A nanobody on an acyl-CoA thioester hydrolase: reading mutations at an interface

Two neighbouring aspartates on an exposed helix give this site its character. They offer negative charge to a binder, while a greasy patch lies further along the same helix and two loops border it. The target is an acyl-CoA thioester hydrolase, and the binder is a nanobody. Structures and effects alike are computed from modelled interfaces; nothing here has been measured in an experiment.

Target sequence: MEAKPCSASLAIKTTHVLPPDTNPYNTLFGGKLMAHLDDIAGIAAVKHANNPVVTASTDSVDFLAPVRVGQYISIEAFVTWTHNTSMEVFIRAITEDIKTGDRKACTTAFMTFVAIDENGKPISVPPVYPENEDEKMLHESAPLRANRREERRLNSKKLAETFGTTYRTEK
Starting nanobody: QVQLVETGGGLVQPGGSLRLSCTASGFTSSDKYSTWYRQAPGKQRELVAVIANSDGTSNYTDSVRGRFTISRDNTKNMVYLQMNSLKPEDTAVYYCNVNSPSSWGQGTQVTVSS

Computed backbone of the complex, before any changes:
């Protein structure tokens, strides 16, 4: 399967932050921002895989600055690394003040997607390769993030077993 | 089970236009993306366009960017592909999907020739 550059999966969205999407402090609801991140990341994953995808995990989301009403927010995503059927996607969000043009990095995130075939089973995806130093840094560091992801998955299974399926209100 | 029916294909001259439609029944609220793929004879299926069902954010393969427009009517569960400035290399069977890998339609043939 022929490898694709990181740039082949690039997806970008710019939107204006409006009052209905903000809390009383005039900042964008975290849930709304997360929905934007997931949508853009999923588009990047579909572009890379040429197949339907499912979200396997939200590995990390780091909020570095508030997103305020009246700003534009631009969200970019691309596939940084693949392993068999899975794709790691890096997402970043940048605010821009419409009057001053000032820009600020407000969010970074990593998400993992799995490509699915017509039988509902995971399917192999093309390898990805970096074309510049920033992409190379993300590509080369991805195995460490994948190891931490596996550790979190094991711990999450233990927590699920510990709390079981009996609601706390039923005790 | 999702059922997909693609329509709107046909024979058209280079430079012409076609509008493809996709009817999805059995659609679930968990579907996040709508897509169009195409498959030319002897080639693997390739993505043409993708749209986020939530807000209409869309993306395209480079060969169709600026010529094709994907859209979705969530109230009718319809997905569309407006195809302008058609070229012979656009000749293929076109398939829609609503991110439901186990459900594919028969597709609709688009043929671009003089």
């Amino acid at each position: 399967m022929e490898a694709k550059p990181c740039s082949a999966s690039l997806a970008i969205k710019t939107t204006h932050v409006l009052p209905p999407d903000t809390n009383p402090y005039n900042t964008l609801f975290g849930g709304k921002l997360m929905a934007h991140l997931d949508d853009i990341a999923g588009i990047a994953a579909v572009k890379h895989a040429n197949n339907p995808v499912v979200t396997a995990s939200t590995d990390s989301v780091d909020f570095l600055a508030p997103v305020r009403v009246g700003q534009y927010i631009s969200i970019e995503a691309f596939v940084t690394w693949t392993h068999n059927t899975s794709m790691e996607v890096f997402i970043r969000a940048i605010t821009e003040d419409i009057k001053t043009g000032d820009r600020k990095a407000c969010t970074t995130a990593f998400m993992t997607f799995v490509a699915i075939d017509e039988n509902g089973k995971p399917i192999s995806v093309p390898p990805v390769y970096p074309e510049n130093e920033d992409e190379k840094m993300l590509h080369e560091s991805a195995p460490l993030r994948a190891n931490r992801r596996e550790e979190r998955r094991l711990n999450s299974k233990k927590l699920a077993e510990t709390f079981g399926t009996t609601y706390r209100t039923e005790k | 089970q999702v059922q997909l029916v693609e329509t709107g294909g046909g024979l058209v001259q280079p430079g012409g236009s076609l509008r493809l439609s996709c009817t999805a029944s059995g659609f679930t609220s968990s579907d996040k993306y709508s897509t169009w793929y195409r498959q030319a004879p002897g080639k693997q299926r390739e993505l043409v366009a993708v749209i986020a069902n939530s807000d209409g954010t869309s993306n395209y393969t480079d060969s169709v960017r600026g010529r094709f427009t994907i859209s979705r009517d969530n109230t009718k569960n319809m997905v569309y592909l407006q195809m302008n400035s058609l070229k012979p290399e656009d000749t293929a069977v076109y398939y829609c999907n609503v991110n439901s890998p186990s459900s594919w339609g028969q597709g609709t043939q688009v043929t671009v020739s003089s």

Residues are numbered sequentially along each chain, not by an antibody scheme. The aspartates are D38 and D39 of the target. G42, I43, V46 and K47 follow on the helix, K13 lies on a nearby strand, and the loops contribute N50 to P52 and I116 to G120. In the starting nanobody, the first template, K32 of CDR1 forms a salt bridge with D38, and D55 of CDR2 forms one with K13. Y33 covers the helix, and CDR3 lies against the loops. Each mutant below is compared with the template of the moment.

1. The first mutant carries P to F at position 101 and S to H at position 102, both in CDR3. It is expected to reduce affinity, so the template stays. P101 packs on P52 and I116 of the target, whereas S102 only grazes E118. F101 keeps I116 and reaches V54 and G120, but gives up P52, which the binder's W104 also loses. H102 does no more than the serine did. Phenylalanine is probably too bulky to keep the proline's place against P52.

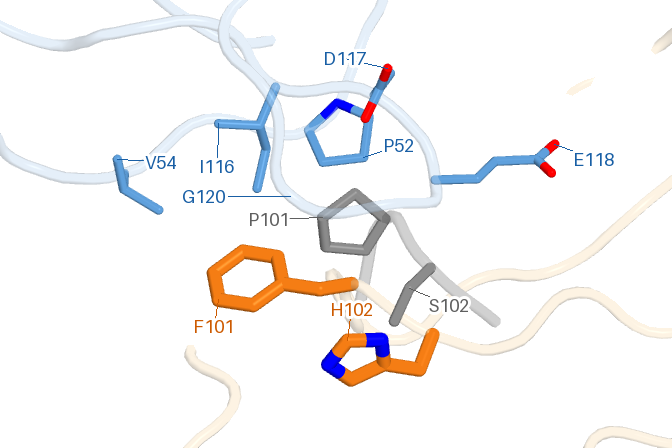
P to F at position 101 and S to H at position 102 near target residues P52, I116 and E118; old side chains are gray, new ones orange and the target's blue. Only one of the repeated predictions is pictured each time, with dashes for its possible hydrogen bonds; the text counts only contacts that most of the models share.

2. The next mutant joins N to Y at position 59 in CDR2 with P to W at position 101. It scores below the template in the computed ranking and is set aside. N59 packs on I43 and K47 and hydrogen-bonds to K47. Y59 still packs on both, adds A11 and bonds to the backbone of I12, but the bond to K47 is gone. W101 exchanges P52 for V54, and Y33 loses its bond to the backbone of D38. The new contacts apparently do not repay the old ones, though the pair cannot be separated.

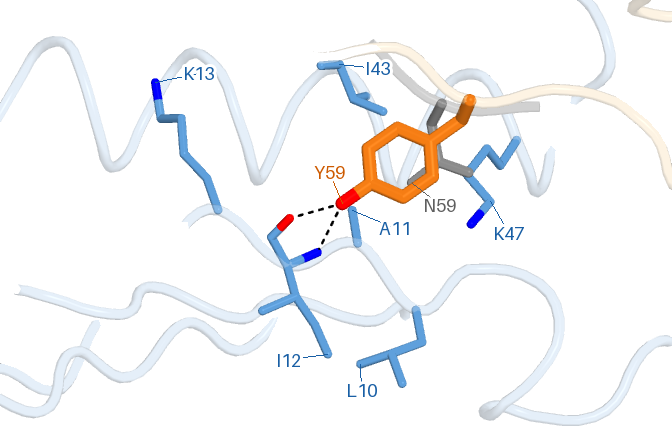
N to Y at position 59, with target residues including A11, I12, I43 and K47.

3. Here D to Y at position 31 in CDR1 accompanies S to G at position 102. The pair is predicted to be tolerated, with binding about unchanged, and the template is kept. Neither D31 nor Y31 makes a steady contact with the target. G102 gains a backbone-to-backbone hydrogen bond with E118, a bond that needs no side chain, which may be why losing the serine's costs little.

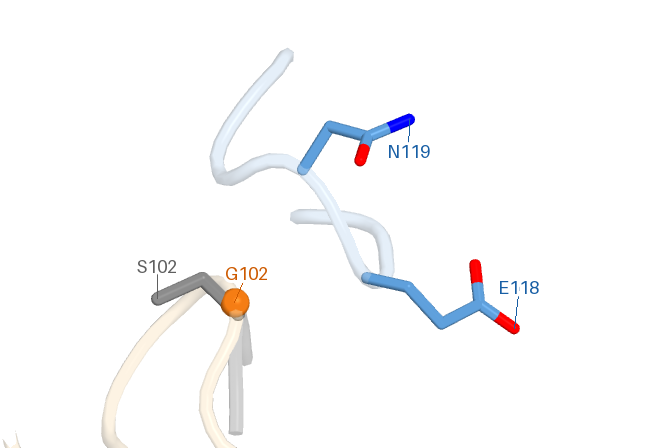
S to G at position 102 beside E118 and N119 of the target.

4. This mutant has S to I at position 54 in CDR2 and N to H at position 99 in CDR3. It is predicted to be severely damaging, and the template stands. S54 hydrogen-bonds to D39; N99 packs on P52 and bonds to the backbone of V53. The modelling gives no reliable placement for the mutant, so its own contacts cannot be read. One likely factor is that isoleucine, being nonpolar, cannot replace the serine's bond to D39.

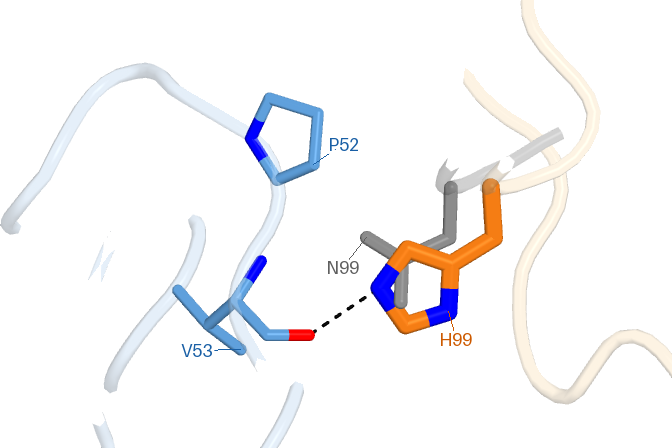
N to H at position 99 near P52 and V53 of the target.

5. Now Y to S at position 33 in CDR1 is paired with S to H at position 102. The mutant is predicted to destabilize the complex greatly, and the template is retained. Y33 packs on D39, G42 and I43 and bonds to the backbone of D38. Again the mutant's pose is too uncertain to interpret. Serine is small and polar, so it probably leaves much of the greasy surface around I43 uncovered.

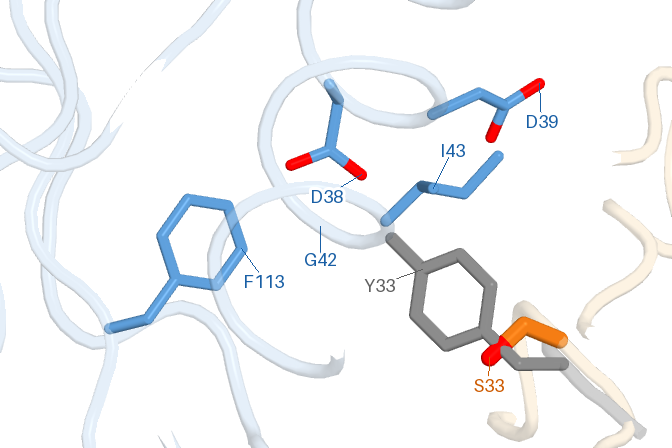
Y to S at position 33 over the helix, with D38, D39, G42 and I43 of the target.

6. Position 33 changes again, Y to H, together with N to G at position 59. Binding is predicted to diminish, and the template does not change. H33 bonds to the backbone of D39 instead of D38 and packs on G42 alone. G59 has no side chain with which to hold I43 and K47, and N99 loses both P52 and V53. The likeliest cost is lost cover over I43, which both original residues touched.

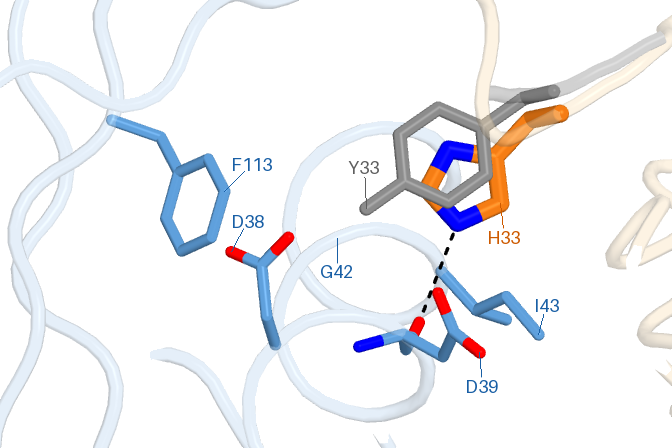
Y to H at position 33, with D38, D39, G42 and I43 of the target.

7. Two aromatic residues enter CDR3: N to W at position 97 and S to Y at position 102. The mutant is expected to reduce affinity sharply and is not carried forward. Yet W97 packs on P52 and E118, and Y102 on E118 and N119, where the old residues made only glancing contact. In exchange, N99 leaves P52 and P101 leaves I116. These contacts do not account for so large a loss; crowding is one possibility.

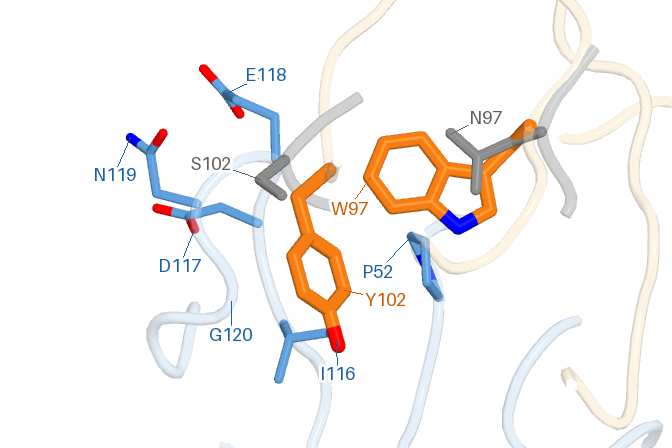
N to W at position 97 and S to Y at position 102 near P52, E118 and N119 of the target.

8. The mutant with Y to E at position 33 and P to A at position 101 scores far below the template by computation, and the template remains. Y33 sits over D39, G42 and I43, and P101 against P52 and I116. No dependable pose emerges for the mutant. Glutamate would bring negative charge close to D38 and D39, so repulsion is a plausible cause, although the loss of the proline may contribute.

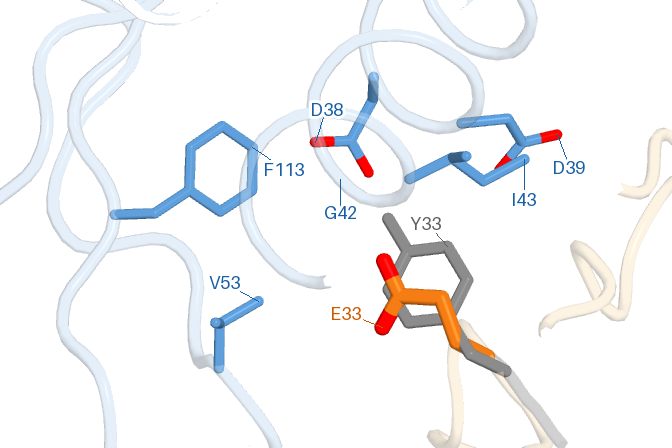
Y to E at position 33, with D38, D39, G42 and I43 of the target.

9. Two charged residues enter CDR3: N to K at position 97 and S to D at position 103. The mutant is predicted to boost binding and becomes the new template. N97 merely brushed P52, while K97 packs on it, perhaps through the longer carbon chain of lysine. D103 lies near E118 without firm contact, and since both are acidic, charge offers no obvious benefit there. Elsewhere, V50 gains V46 and P101 trades I116 for N119. The two mutations are not tested apart.

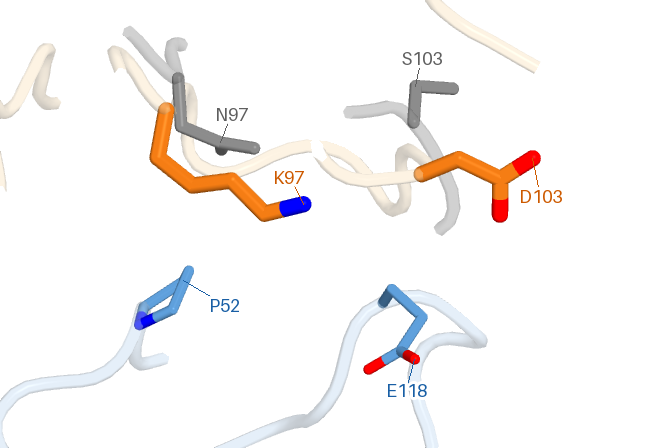
N to K at position 97 and S to D at position 103 near P52 and E118 of the target.

10. On this new template, P to G at position 101 is combined with D to S at position 103. The mutant is expected to reduce affinity and is dropped. P101 packs on N119 and G120, whereas G101 only skims E118. S103 touches E118 as lightly as D103 did. The backbone bond between S102 and E118, present in this template, disappears as well. Glycine offers no side chain to pack and makes the loop more flexible, which may explain part of the loss.

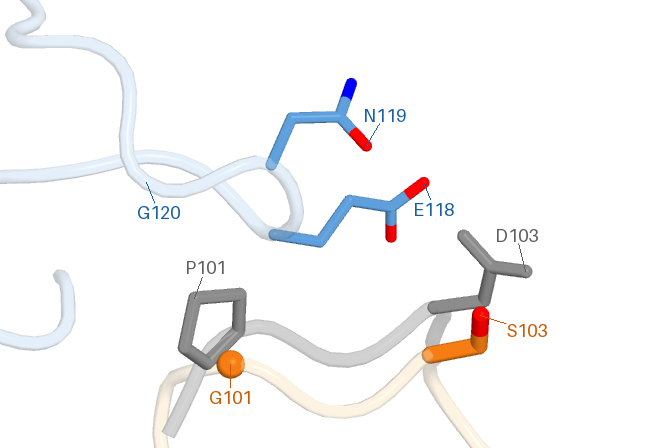
P to G at position 101 and D to S at position 103 near E118, N119 and G120 of the target.

11. K to E at position 32 in CDR1 comes with S to G at position 102. The mutant is predicted to be highly damaging, so the template holds. K32 forms salt bridges with D38 and D39. The mutant has no trustworthy pose, but the chemistry is plain: glutamate replaces attraction to two aspartates with repulsion, and this is the likely main cause.

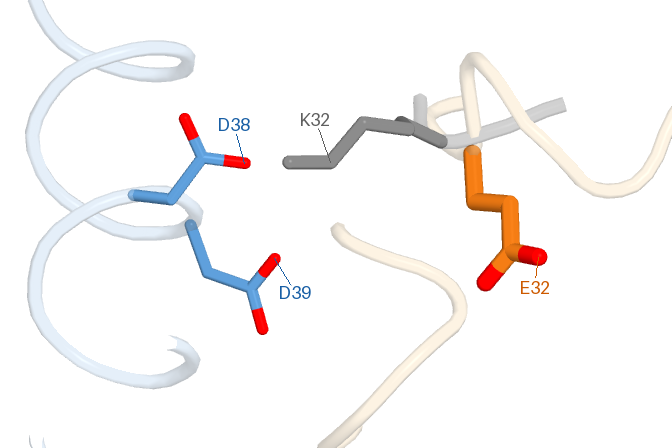
K to E at position 32 beside D38 and D39 of the target, with the mutant laid onto the pose of the earlier design.

12. K to M at position 97 and N to L at position 99 make CDR3 greasier. Together they are predicted to destabilize the complex strongly, and the template is unchanged. K97 packs on P52, and N99 hydrogen-bonds to the backbone of V53. The model places the mutant too vaguely for its contacts to be compared. Leucine's side chain cannot form the asparagine's hydrogen bond, which may matter here, but the share due to methionine is unknown.

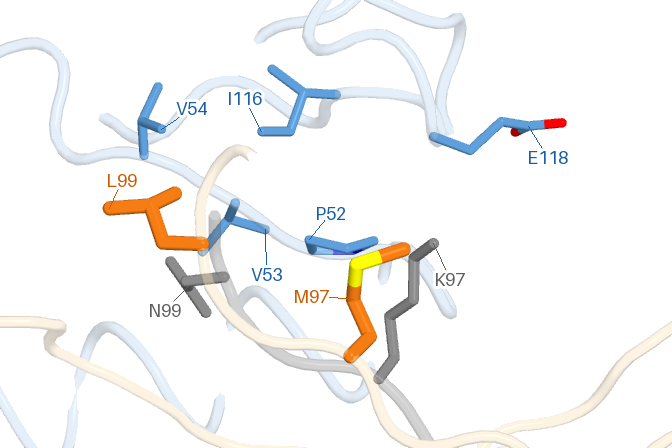
K to M at position 97 and N to L at position 99 near P52 and V53 of the target.

13. This mutant has Y to L at position 33 and V to L at position 98. It is predicted to enhance affinity by a large margin and becomes the template. L33 gives up the bond to the backbone of D38 and the packing on D39, but stays on G42 and I43. L98 has no steady contact, where V98 had brushed P52. W104 gains P52 and E118, and Y37 gains N51, while T57 loses its bond to K13. Leucine, nonpolar and compact, probably suits I43 well, though the effect of V98L is not isolated.

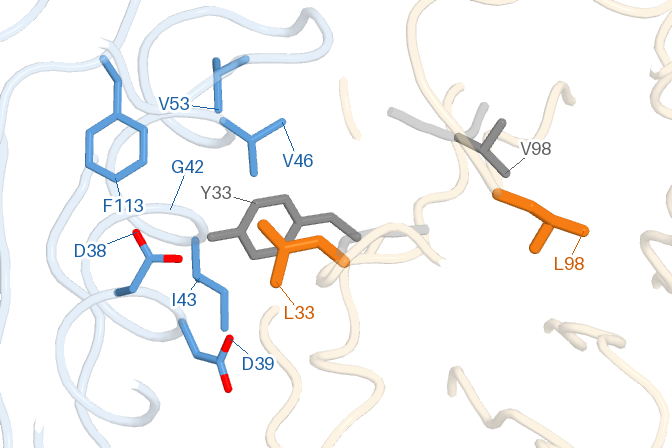
Y to L at position 33 and V to L at position 98, with target residues including D39, G42, I43 and V53.

14. D to I at position 55 in CDR2 is joined by D to F at position 103. The mutant is expected to reduce affinity drastically, and the template stays in place. D55 forms a salt bridge with K13, even though D39 lies close by with the same charge. The mutant's pose is not reliable. Isoleucine carries no charge to pair with K13, a probable cause of damage, while the part played by F103 remains open.

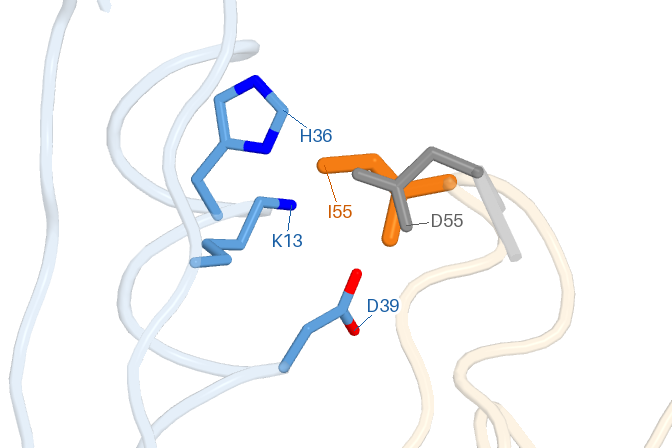
D to I at position 55 near K13, H36 and D39 of the target, with the mutant laid onto the pose of the earlier design.

15. S to G at position 54 and S to V at position 100 follow. Binding is predicted to diminish greatly, so the template is kept. S54 bonds to D39, and G54 contacts nothing steadily. V100 loses the light touch that S100 had on P52 and I116. T57 recovers a bond to K13, but V50 leaves V46 and W104 leaves P52. Glycine has no side chain to bond with D39, which probably accounts for some of the loss.

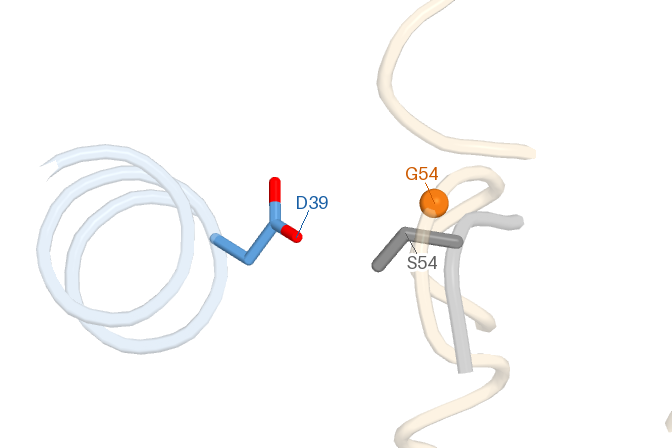
S to G at position 54 beside D39 of the target.

16. The mutant with T to S at position 57 in CDR2 and P to G at position 101 is predicted to be very damaging and goes no further. T57 packs on K13, while the smaller S57 only skims K13 and I43. P101 packs on I116, N119 and G120, and G101 on nothing steadily. The backbone bond from S102 to E118 is lost too. Both positions lose bulk, which is the likely common cause.

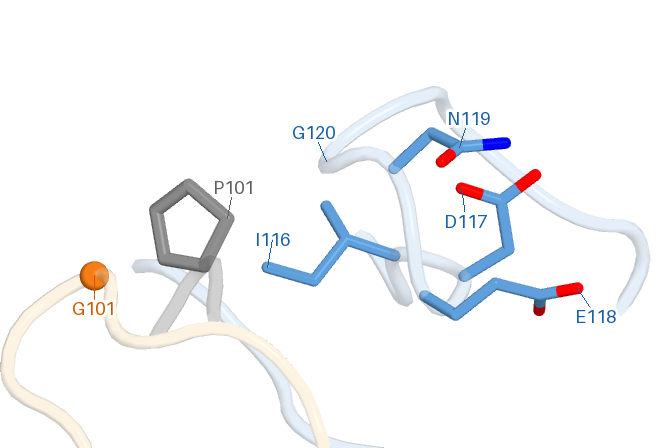
P to G at position 101 near I116, E118, N119 and G120 of the target.

17. L to R at position 33 is tested with S to A at position 102. The mutant scores below the template in the computed ranking, and the template survives. R33 keeps G42 and bonds to the backbone of V53, but leaves I43 and makes no salt bridge with the nearby aspartates. A102 preserves the backbone bond to E118. W104 loses P52 and E118. A charged side chain is probably a poor substitute for leucine beside I43.

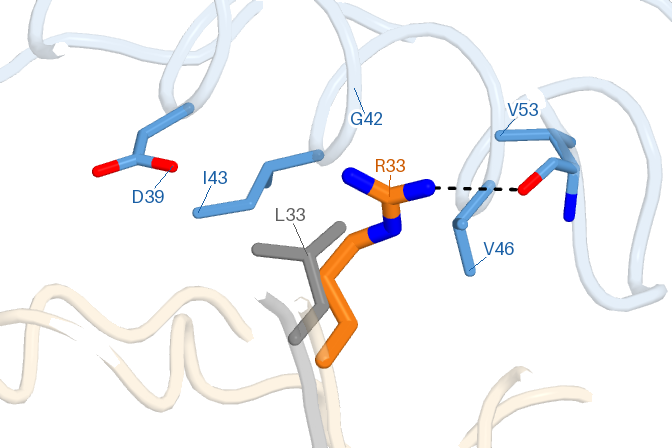
L to R at position 33, with D39, G42, I43 and V53 of the target.

18. S to K at position 102 and D to Y at position 103 alter the end of CDR3. The mutant is predicted to destabilize the complex severely, and the template is not replaced. K102 only brushes E118 and N119, despite its charge being opposite to that of E118, and the backbone bond is gone. Y103 touches E118 no better than D103. P101 also leaves N119 and G120. The larger side chains may disturb the loop's fit.

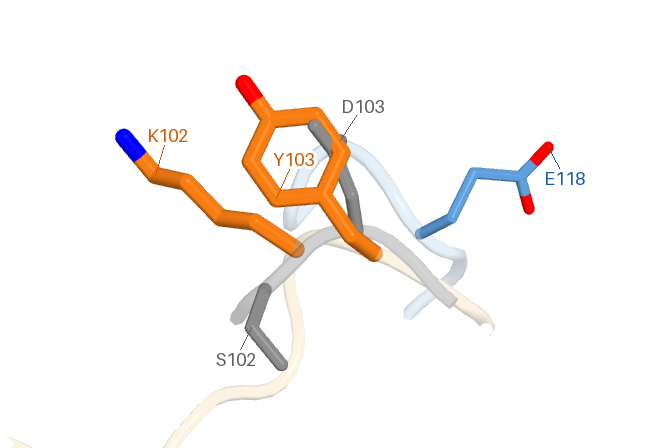
S to K at position 102 and D to Y at position 103 near E118 of the target.

The best design overall is therefore the mutant of the thirteenth trial. It differs from the starting nanobody by Y33L, N97K, V98L and S103D, and is predicted to bind far better.

Best design: QVQLVETGGGLVQPGGSLRLSCTASGFTSSDKLSTWYRQAPGKQRELVAVIANSDGTSNYTDSVRGRFTISRDNTKNMVYLQMNSLKPEDTAVYYCKLNSPSDWGQGTQVTVSS

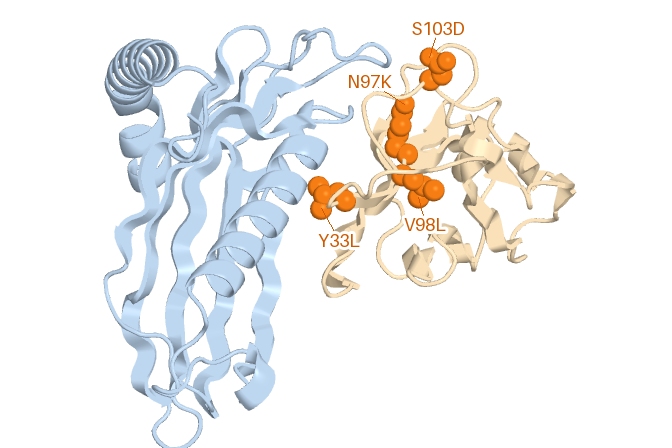
The whole final complex, with the target pale blue, the binder pale orange and the side chains that differ from the start shown as orange spheres.

What does this target want from a binder? The predictions favor matching its charges first: a positive residue at binder position 32 for D38 and D39, and a negative one at 55 for K13. Reversing the first or neutralizing the second belongs to a mutant that fails badly. A small hydroxyl side chain at 54 is favored for its bond to D39, since both replacements accompany large losses.

Over G42 and I43, position 33 favors a compact greasy side chain. Leucine appears in the best design, while serine, histidine, glutamate and arginine all appear in weaker mutants. Asparagine at 59 and threonine at 57 support this region and look best left alone.

Against the loops, proline at 101 is favored over both larger and smaller residues, and asparagine at 99 over histidine or leucine. Lysine at 97 looks useful beside P52. At 102, small residues that allow the backbone bond to E118 seem safest, and bulky ones are best avoided. At 103, aspartate is present in the best design, but its own contribution is unproven. Because every mutant carried two mutations, these remain predicted preferences, strongest where several replacements agree.